User: The target is chorismate mutase from the Terrabacteria group, an enzyme that converts chorismate to prephenate. The site is a helical surface and an adjoining loop at the end of the chain.

Target sequence: MPRADQRGTNHHTIGRTAVSTATSTASESTNPAGISPGDAAAELDNLREEIDTLDTQLIEMWNRRAELSKRIGQLRMASGGTRLVLDRERAIMSKFRTALGEDGSQVAMLLLRAGRGPL

Starting minibinder: MYRRFRRRFRRMVRRLARASLRTLARALDEFRDFRWEVMAEYVATGDEELKRLLDEMARVLKYGIAELRRRRRRRRRRRRRRR

Predicted structure:
Amino acid sequence: MPRADQRGTNHHTIGRTAVSTATSTASESTNPAGISPGDAAAELDNLREEIDTLDTQLIEMWNRRAELSKRIGQLRMASGGTRLVLDRERAIMSKFRTALGEDGSQVAMLLLRAGRGPL
Amino acid sequence: MYRRFRRRFRRMVRRLARASLRTLARALDEFRDFRWEVMAEYVATGDEELKRLLDEMARVLKYGIAELRRRRRRRRRRRRRRR
Repeated sequence: MPRADQRGTNHHTIGRTAVSTATSTASESTNPAGISPGDAAAELDNLREEIDTLDTQLIEMWNRRAELSKRIGQLRMASGGTRLVLDRERAIMSKFRTALGEDGSQVAMLLLRAGRGPL
Repeated sequence: MYRRFRRRFRRMVRRLARASLRTLARALDEFRDFRWEVMAEYVATGDEELKRLLDEMARVLKYGIAELRRRRRRRRRRRRRRR
């Protein structure tokens, strides 16, 4: 009757047991490490893979946003609207600054630059 | 900060007024980058002088882009004469 409830969630089902056992009264001078070097290396590899996936997604979203912004700019030029550009850019700056602070202002400037078409 | 931005604004407007067709597009791109720097400071501070400067910059960009387009139409006419 084995159910995959705990194993299904973790899928790494092993490797953490030693950590819980090592938390008892072991002396600090004996250095009872909770994670072996091999387990730490594997975890680092997993985290790096997740970062690589996120980086790929960020690049894709960046390029898609830039393409849409360029198309919007082309349509705006054809229709002659200019006043809404300032309000739109202010809203974008405010959104990113509110969410990310000073770094958000820098990100917003880069996003606006990436989305401007050739003059 | 406003005084520094105002001095840079005046300098860049003079560059736009003096730009050749070869340099006008680059000068406008740099002016757009500068406007976003001013916008970031306005959002951060709420300084109404920066808001007025942004309104002036929008007008400069409008006229500068229109001038770039006009010069490019004349250039395209010269190219069609060669074909």

How do the two fit together?

Expert: Every structure and binding effect described here is predicted by computation, not measured. The binder's second helix lays Trp36, Met39, Ala40 and Val43 against the target's helices, around Met93. Binder Arg35 and Asp33 form salt bridges with target Glu89 and Arg116, respectively. The target's terminal Leu119 rests against the binder's second and third helices. This starting design is the current lead, and each candidate is built on and compared with whichever design leads at the time.

User: What happens on mutating binder arginine 69 to proline?

Expert: This candidate is predicted to bind worse. Arg69, in the third helix, rests against target Met77, whereas proline makes no lasting contact. The second helix also loses contacts with target Leu86, Met93 and Gly117. Proline cannot donate a backbone hydrogen bond, so it may distort the helix and shift the binder.

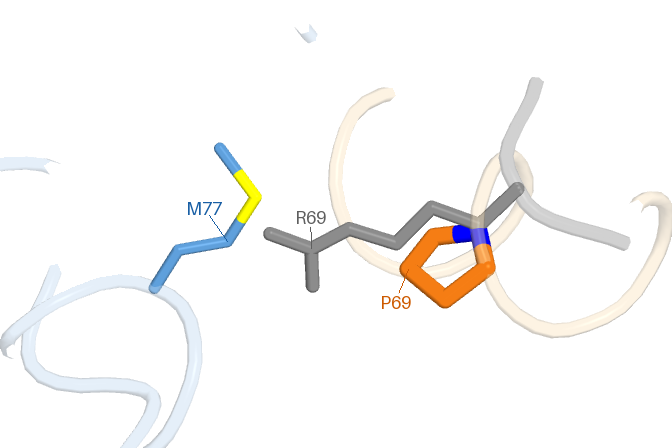
Arginine 69 to proline near target Met77, with the old side chain gray, the new one orange and the target residue blue. Here and below, any dashes link polar atoms that lie close in one sampled model; a bond that most other predictions lack is treated as absent in the text.

User: What about arginine 35 to aspartate, in the second helix?

Expert: The mutation is computed to be strongly unfavorable. Arg35 pairs with target Glu89, and with aspartate the binder can no longer be placed reliably. Repulsion between the acidic side chains is a plausible cause, though there are no dependable new contacts to confirm it.

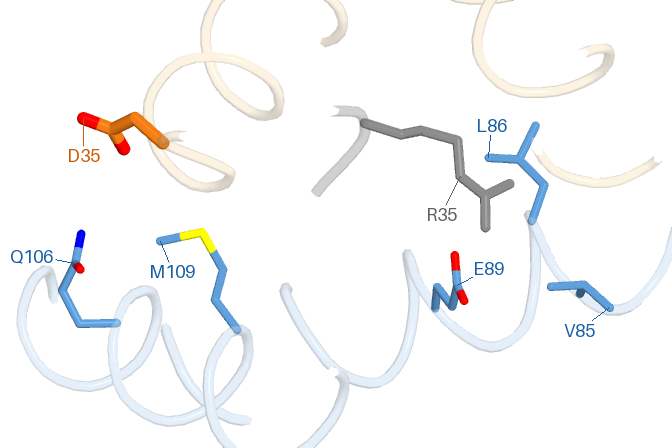
Arginine 35 to aspartate, with the variant overlaid on the earlier pose beside target Val85, Leu86, Glu89, Gln106 and Met109.

User: And arginine 35 to tryptophan?

Expert: It is predicted to be harmless, with no gain, so arginine stays. Tryptophan gives up the salt bridge to target Glu89 and leans on target Leu86. Binder Arg69 gains a hydrogen bond to the target backbone while Arg32 loses its own. The bridge seems replaceable, which suggests that aspartate does more damage than simply removing it.

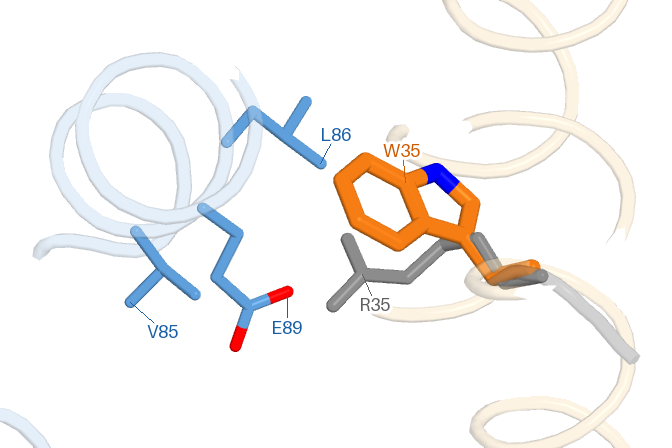
Arginine 35 to tryptophan, with target Val85, Leu86 and Glu89.

User: How does arginine 72 to isoleucine fare?

Expert: The prediction is for worse binding. From the third helix, Arg72 hydrogen-bonds to the backbone of target Leu119. Isoleucine's side chain has no donor and finds no steady contact, so the cost probably comes from releasing this hold on the target's tail.

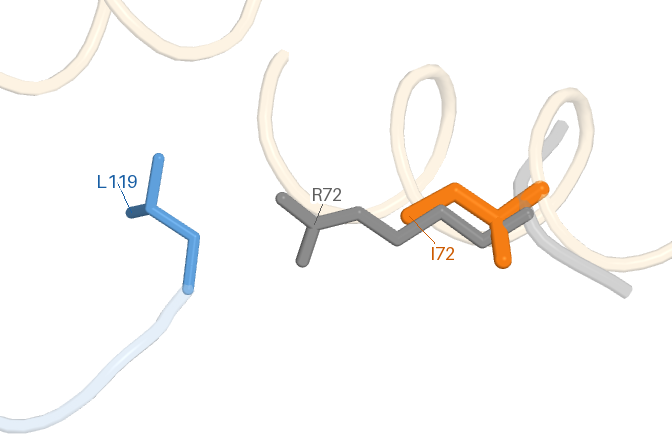
Arginine 72 to isoleucine beside target Leu119.

User: What does leucine 28 to tyrosine do?

Expert: It is predicted to be harmful. Either residue at this second-helix position touches target Leu119, but with tyrosine, binder Arg32 and Leu68 no longer do. Binder Trp36 also leaves target Met93, although Ala40 reaches target Met109. The larger ring may crowd its neighbors away from Leu119.

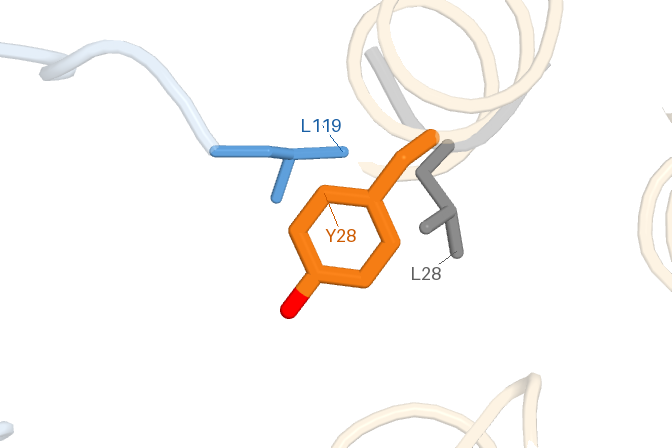
Leucine 28 to tyrosine beside target Leu119.

User: What about methionine 39 to serine?

Expert: This mutation is computed to be unfavorable. Met39 extends from the second helix across target Leu86, Arg90 and Met93, while serine only grazes the latter two. A short polar side chain probably leaves unfilled the space that methionine covers.

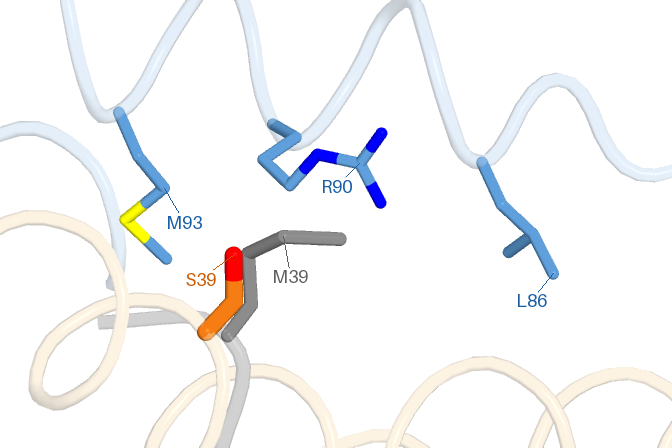
Methionine 39 to serine, with target Leu86, Arg90 and Met93.

User: And aspartate 33 to arginine?

Expert: The candidate is predicted to bind worse. The salt bridge to target Arg116 disappears, and the new positive charge sits near target Arg113. Binder Asp29 also loses its hold on Arg116, as does Leu28 on target Leu119. Repulsion likely unsettles this stretch of the second helix.

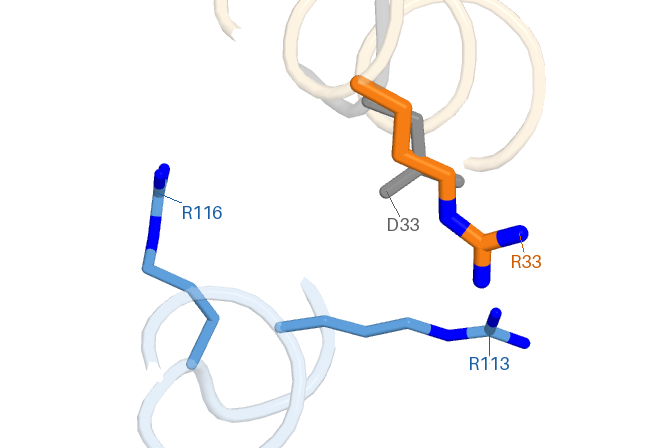
Aspartate 33 to arginine, with target Arg113 and Arg116.

User: What comes of methionine 39 to tryptophan?

Expert: Far worse binding is predicted. Where methionine fits against target Leu86, Arg90 and Met93, tryptophan yields no trustworthy arrangement of the complex. Its rigid ring may be too bulky. Taken with serine, this suggests a position suited to a flexible, nonpolar side chain of moderate size.

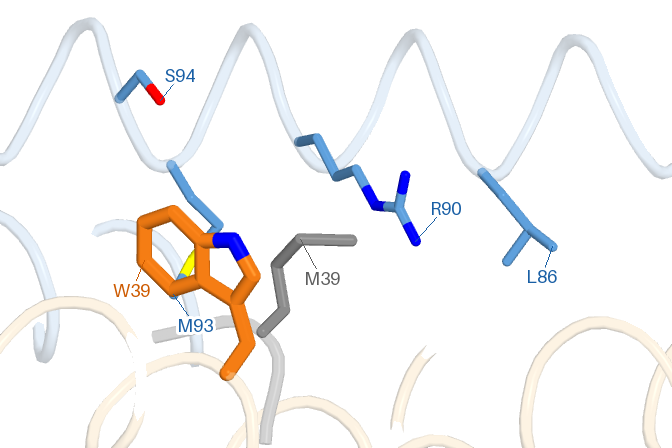
Methionine 39 to tryptophan, with target Leu86, Arg90, Met93 and Ser94.

User: How about leucine 68 to methionine?

Expert: It is computed to be neutral, and the current lead stands. Methionine lies against target Leu119 from the third helix just as leucine does, so these similarly sized nonpolar residues appear interchangeable here.

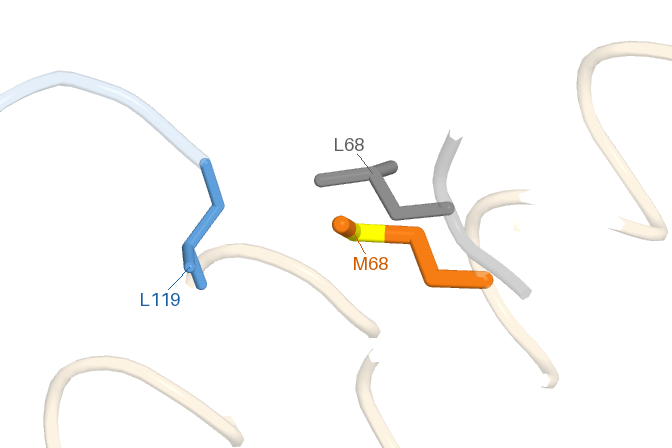
Leucine 68 to methionine beside target Leu119.

User: And isoleucine 65 to threonine?

Expert: Predicted binding is about the same, so the mutation is not kept. Ile65, also in the third helix, sits against target Leu119, which the smaller, more polar threonine only brushes. That particular contact seems to contribute little.

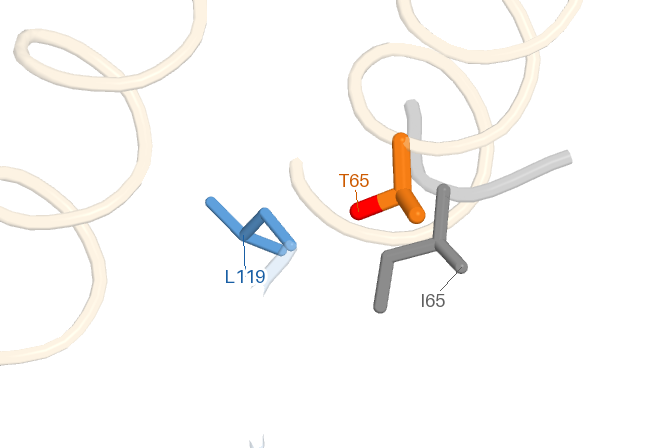
Isoleucine 65 to threonine beside target Leu119.

User: What does aspartate 33 to glycine do?

Expert: This is predicted to be harmless, though it does not displace the current lead. Glycine loses the bridge to target Arg116, and binder Leu28 and Asp29 lose contacts with the target's loop. Meanwhile binder Tyr42 hydrogen-bonds to target Arg90, and Ala58 and Lys62 meet target Leu86 and Thr82. These gains may compensate, and removing the charge appears easier to tolerate than reversing it.

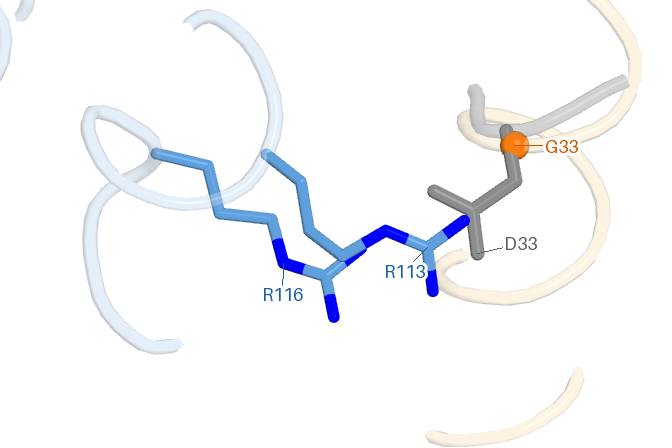
Aspartate 33 to glycine, with target Arg113 and Arg116.

User: What about alanine 44 to aspartate?

Expert: The computed effect is neutral, so alanine remains. Ala44, in the second helix, hardly reaches target Arg97, while aspartate lies against it and forms a salt bridge. However, binder Arg32 loses its hydrogen bond to target Gly117 and Ala40 leaves target Met93, which may cancel the benefit.

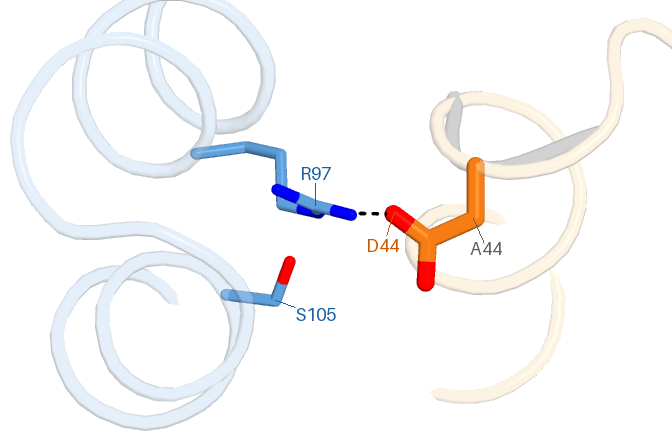
Alanine 44 to aspartate, with target Arg97 and Ser105.

User: And alanine 25 to serine?

Expert: The candidate is predicted to bind about as well as the current lead and is set aside. Both residues only skim target Leu119 from the second helix, so the added hydroxyl seems to have little to do. Target Leu86 trades its contact with binder Met39 for one with Ala58.

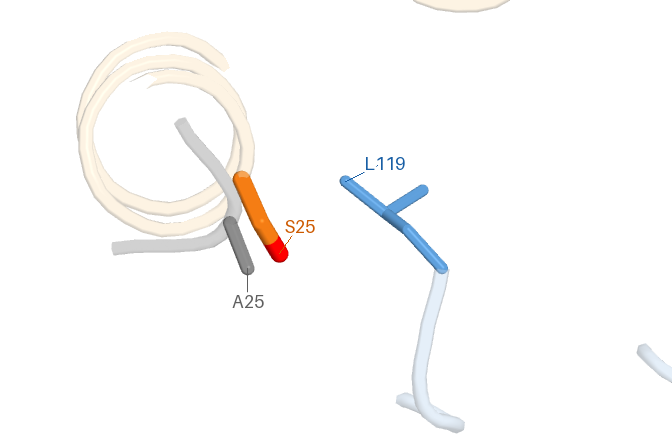
Alanine 25 to serine beside target Leu119.

User: How does tyrosine 42 to glutamate fare?

Expert: It is computed to be favorable, and this candidate becomes the current lead. Tyr42, in the second helix, lies against target Arg90, whereas glutamate forms a salt bridge with it. Binder Met39 and Val43 gain contacts with target Glu89 and Arg90, respectively, while Trp36 loses target Met93. Matching the arginine's charge probably suits this spot better than covering it with a ring.

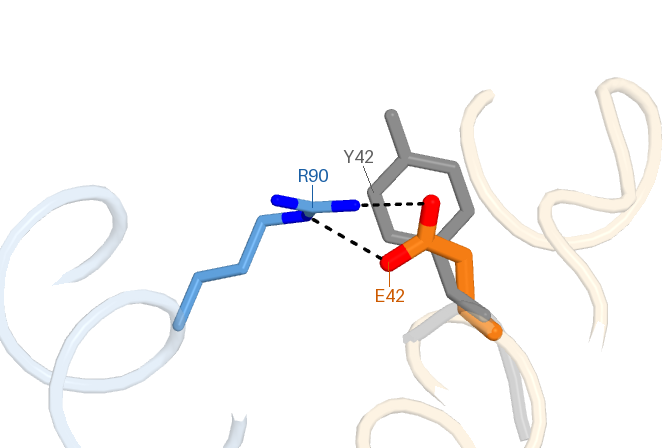
Tyrosine 42 to glutamate beside target Arg90.

User: What happens with leucine 68 to proline?

Expert: It is predicted to be very harmful. In the current lead, Leu68 only lightly touches target Leu119, so proline's lack of contact hardly explains the drop. Binder Arg72 also loses its hydrogen bond to Leu119, and moving binder Lys51 away from the like charge of target Arg90 brings no rescue. Since methionine is tolerated here in the starting design, disruption of the third helix is the likely cause.

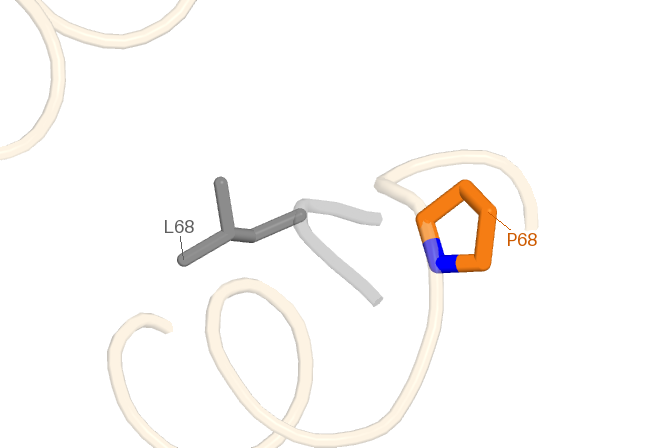
Leucine 68 to proline, with the old binder overlaid on the new pose and no target residue near enough to draw.

User: What about tryptophan 36 to leucine?

Expert: This candidate is predicted to bind better and becomes the current lead, carrying Glu42 with it. Leucine keeps tryptophan's contacts with target Met109, Leu112 and Arg113, but gives up those with Arg116 and Glu89, including the hydrogen bond to Glu89. Binder Ala58 gains target Leu86, Asp29 and Val43 lose some packing, and Lys51 is no longer close to target Arg90. A compact side chain may fit this largely nonpolar patch more comfortably, though the contacts alone do not settle why.

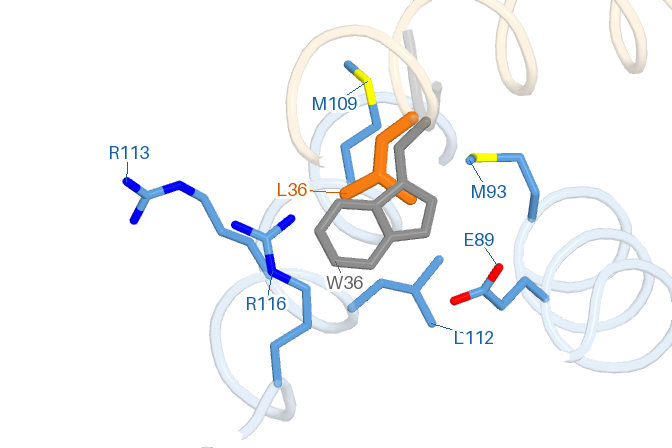
Tryptophan 36 to leucine, with target Glu89, Met93, Met109, Leu112, Arg113 and Arg116.

User: And aspartate 29 to glutamate?

Expert: No real change in binding is predicted, so aspartate stays. Either acid bridges from the second helix to target Arg116. The longer glutamate also reaches target Leu119, but binder Leu28 loses that contact and Ala58 leaves target Leu86, apparently an even trade.

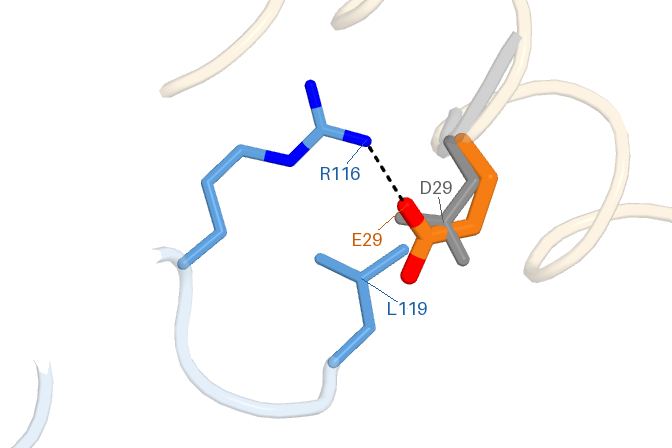
Aspartate 29 to glutamate, with target Arg116 and Leu119.

User: What does arginine 35 to glutamine do?

Expert: The mutation is predicted to be harmless but is not carried forward. The salt bridge to target Glu89 gives way to glancing contact with Glu89 and Leu86. Binder Arg32 gains a backbone hydrogen bond with target Arg116, while Leu28 loses target Leu119. As with tryptophan, an uncharged residue seems acceptable here.

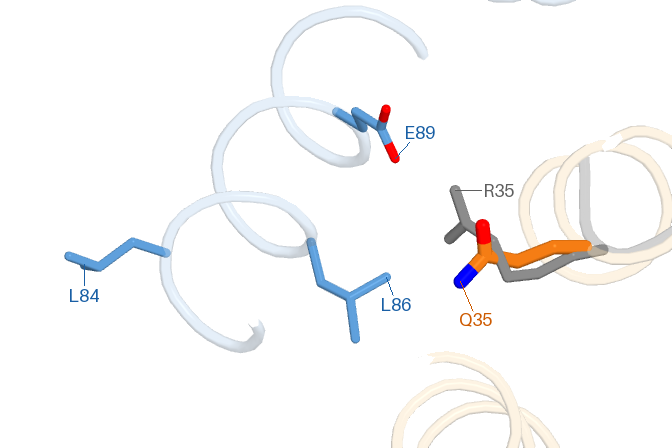
Arginine 35 to glutamine, with target Leu84, Leu86 and Glu89.

User: How about lysine 62 to glutamate?

Expert: It is computed to be neutral, leaving the current lead in place. Lys62, in the third helix, has no stable partner on the target, while glutamate hydrogen-bonds to target Thr82. A peripheral bond like this may offer little over bonding to water.

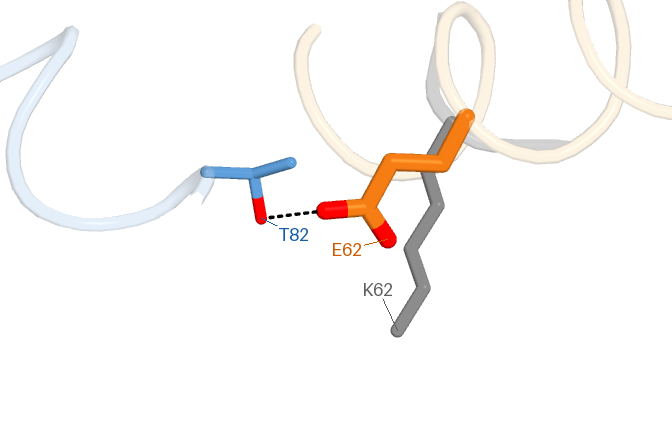
Lysine 62 to glutamate beside target Thr82.

User: Which design comes out best overall?

Expert: It is the one combining tyrosine 42 to glutamate with tryptophan 36 to leucine. It is predicted to bind far better than the starting design, and its interface is modelled with confidence.

Final sequence: MYRRFRRRFRRMVRRLARASLRTLARALDEFRDFRLEVMAEEVATGDEELKRLLDEMARVLKYGIAELRRRRRRRRRRRRRRR

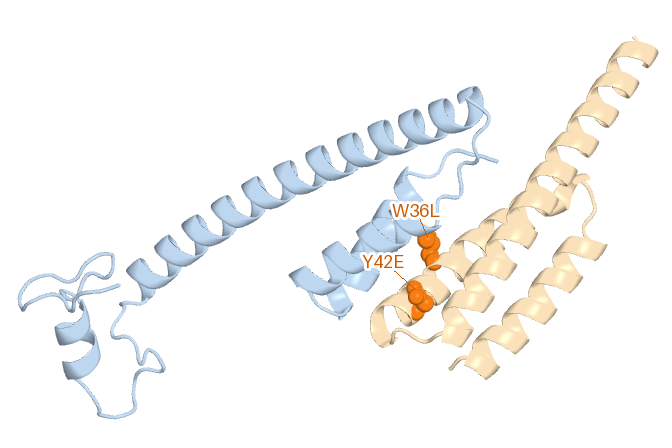
The whole final complex, with the target pale blue, the binder pale orange and the changed side chains, Leu36 and Glu42, as orange spheres.

User: What does this target want from a binder?

Expert: The predictions favor a nonpolar face on the second helix, with side chains of moderate size. Binder Leu36 covers target Met109 and Leu112, while Met39, Ala40 and Val43 gather around target Met93. Leucine is preferred to tryptophan at position 36, and methionine to both serine and tryptophan at 39.

Around that face, they favor acids opposite the target's arginines, most clearly binder Glu42 against Arg90. Binder Asp29 and Asp33 pair with target Arg116, and Asp33 also with Arg113. Not every salt bridge matters, though: positions 33 and 35 tolerate the uncharged replacements tried, and adding a bridge at 44 brings no predicted gain.

At the target's terminal Leu119, the predictions favor leucine over tyrosine at binder position 28, leucine or methionine at 68, and a hydrogen-bonding arginine at 72, while 65 is more forgiving. They argue against proline at 68 or 69 in the third helix, a positive charge at 33 facing the target's arginines, and aspartate at 35 facing target Glu89.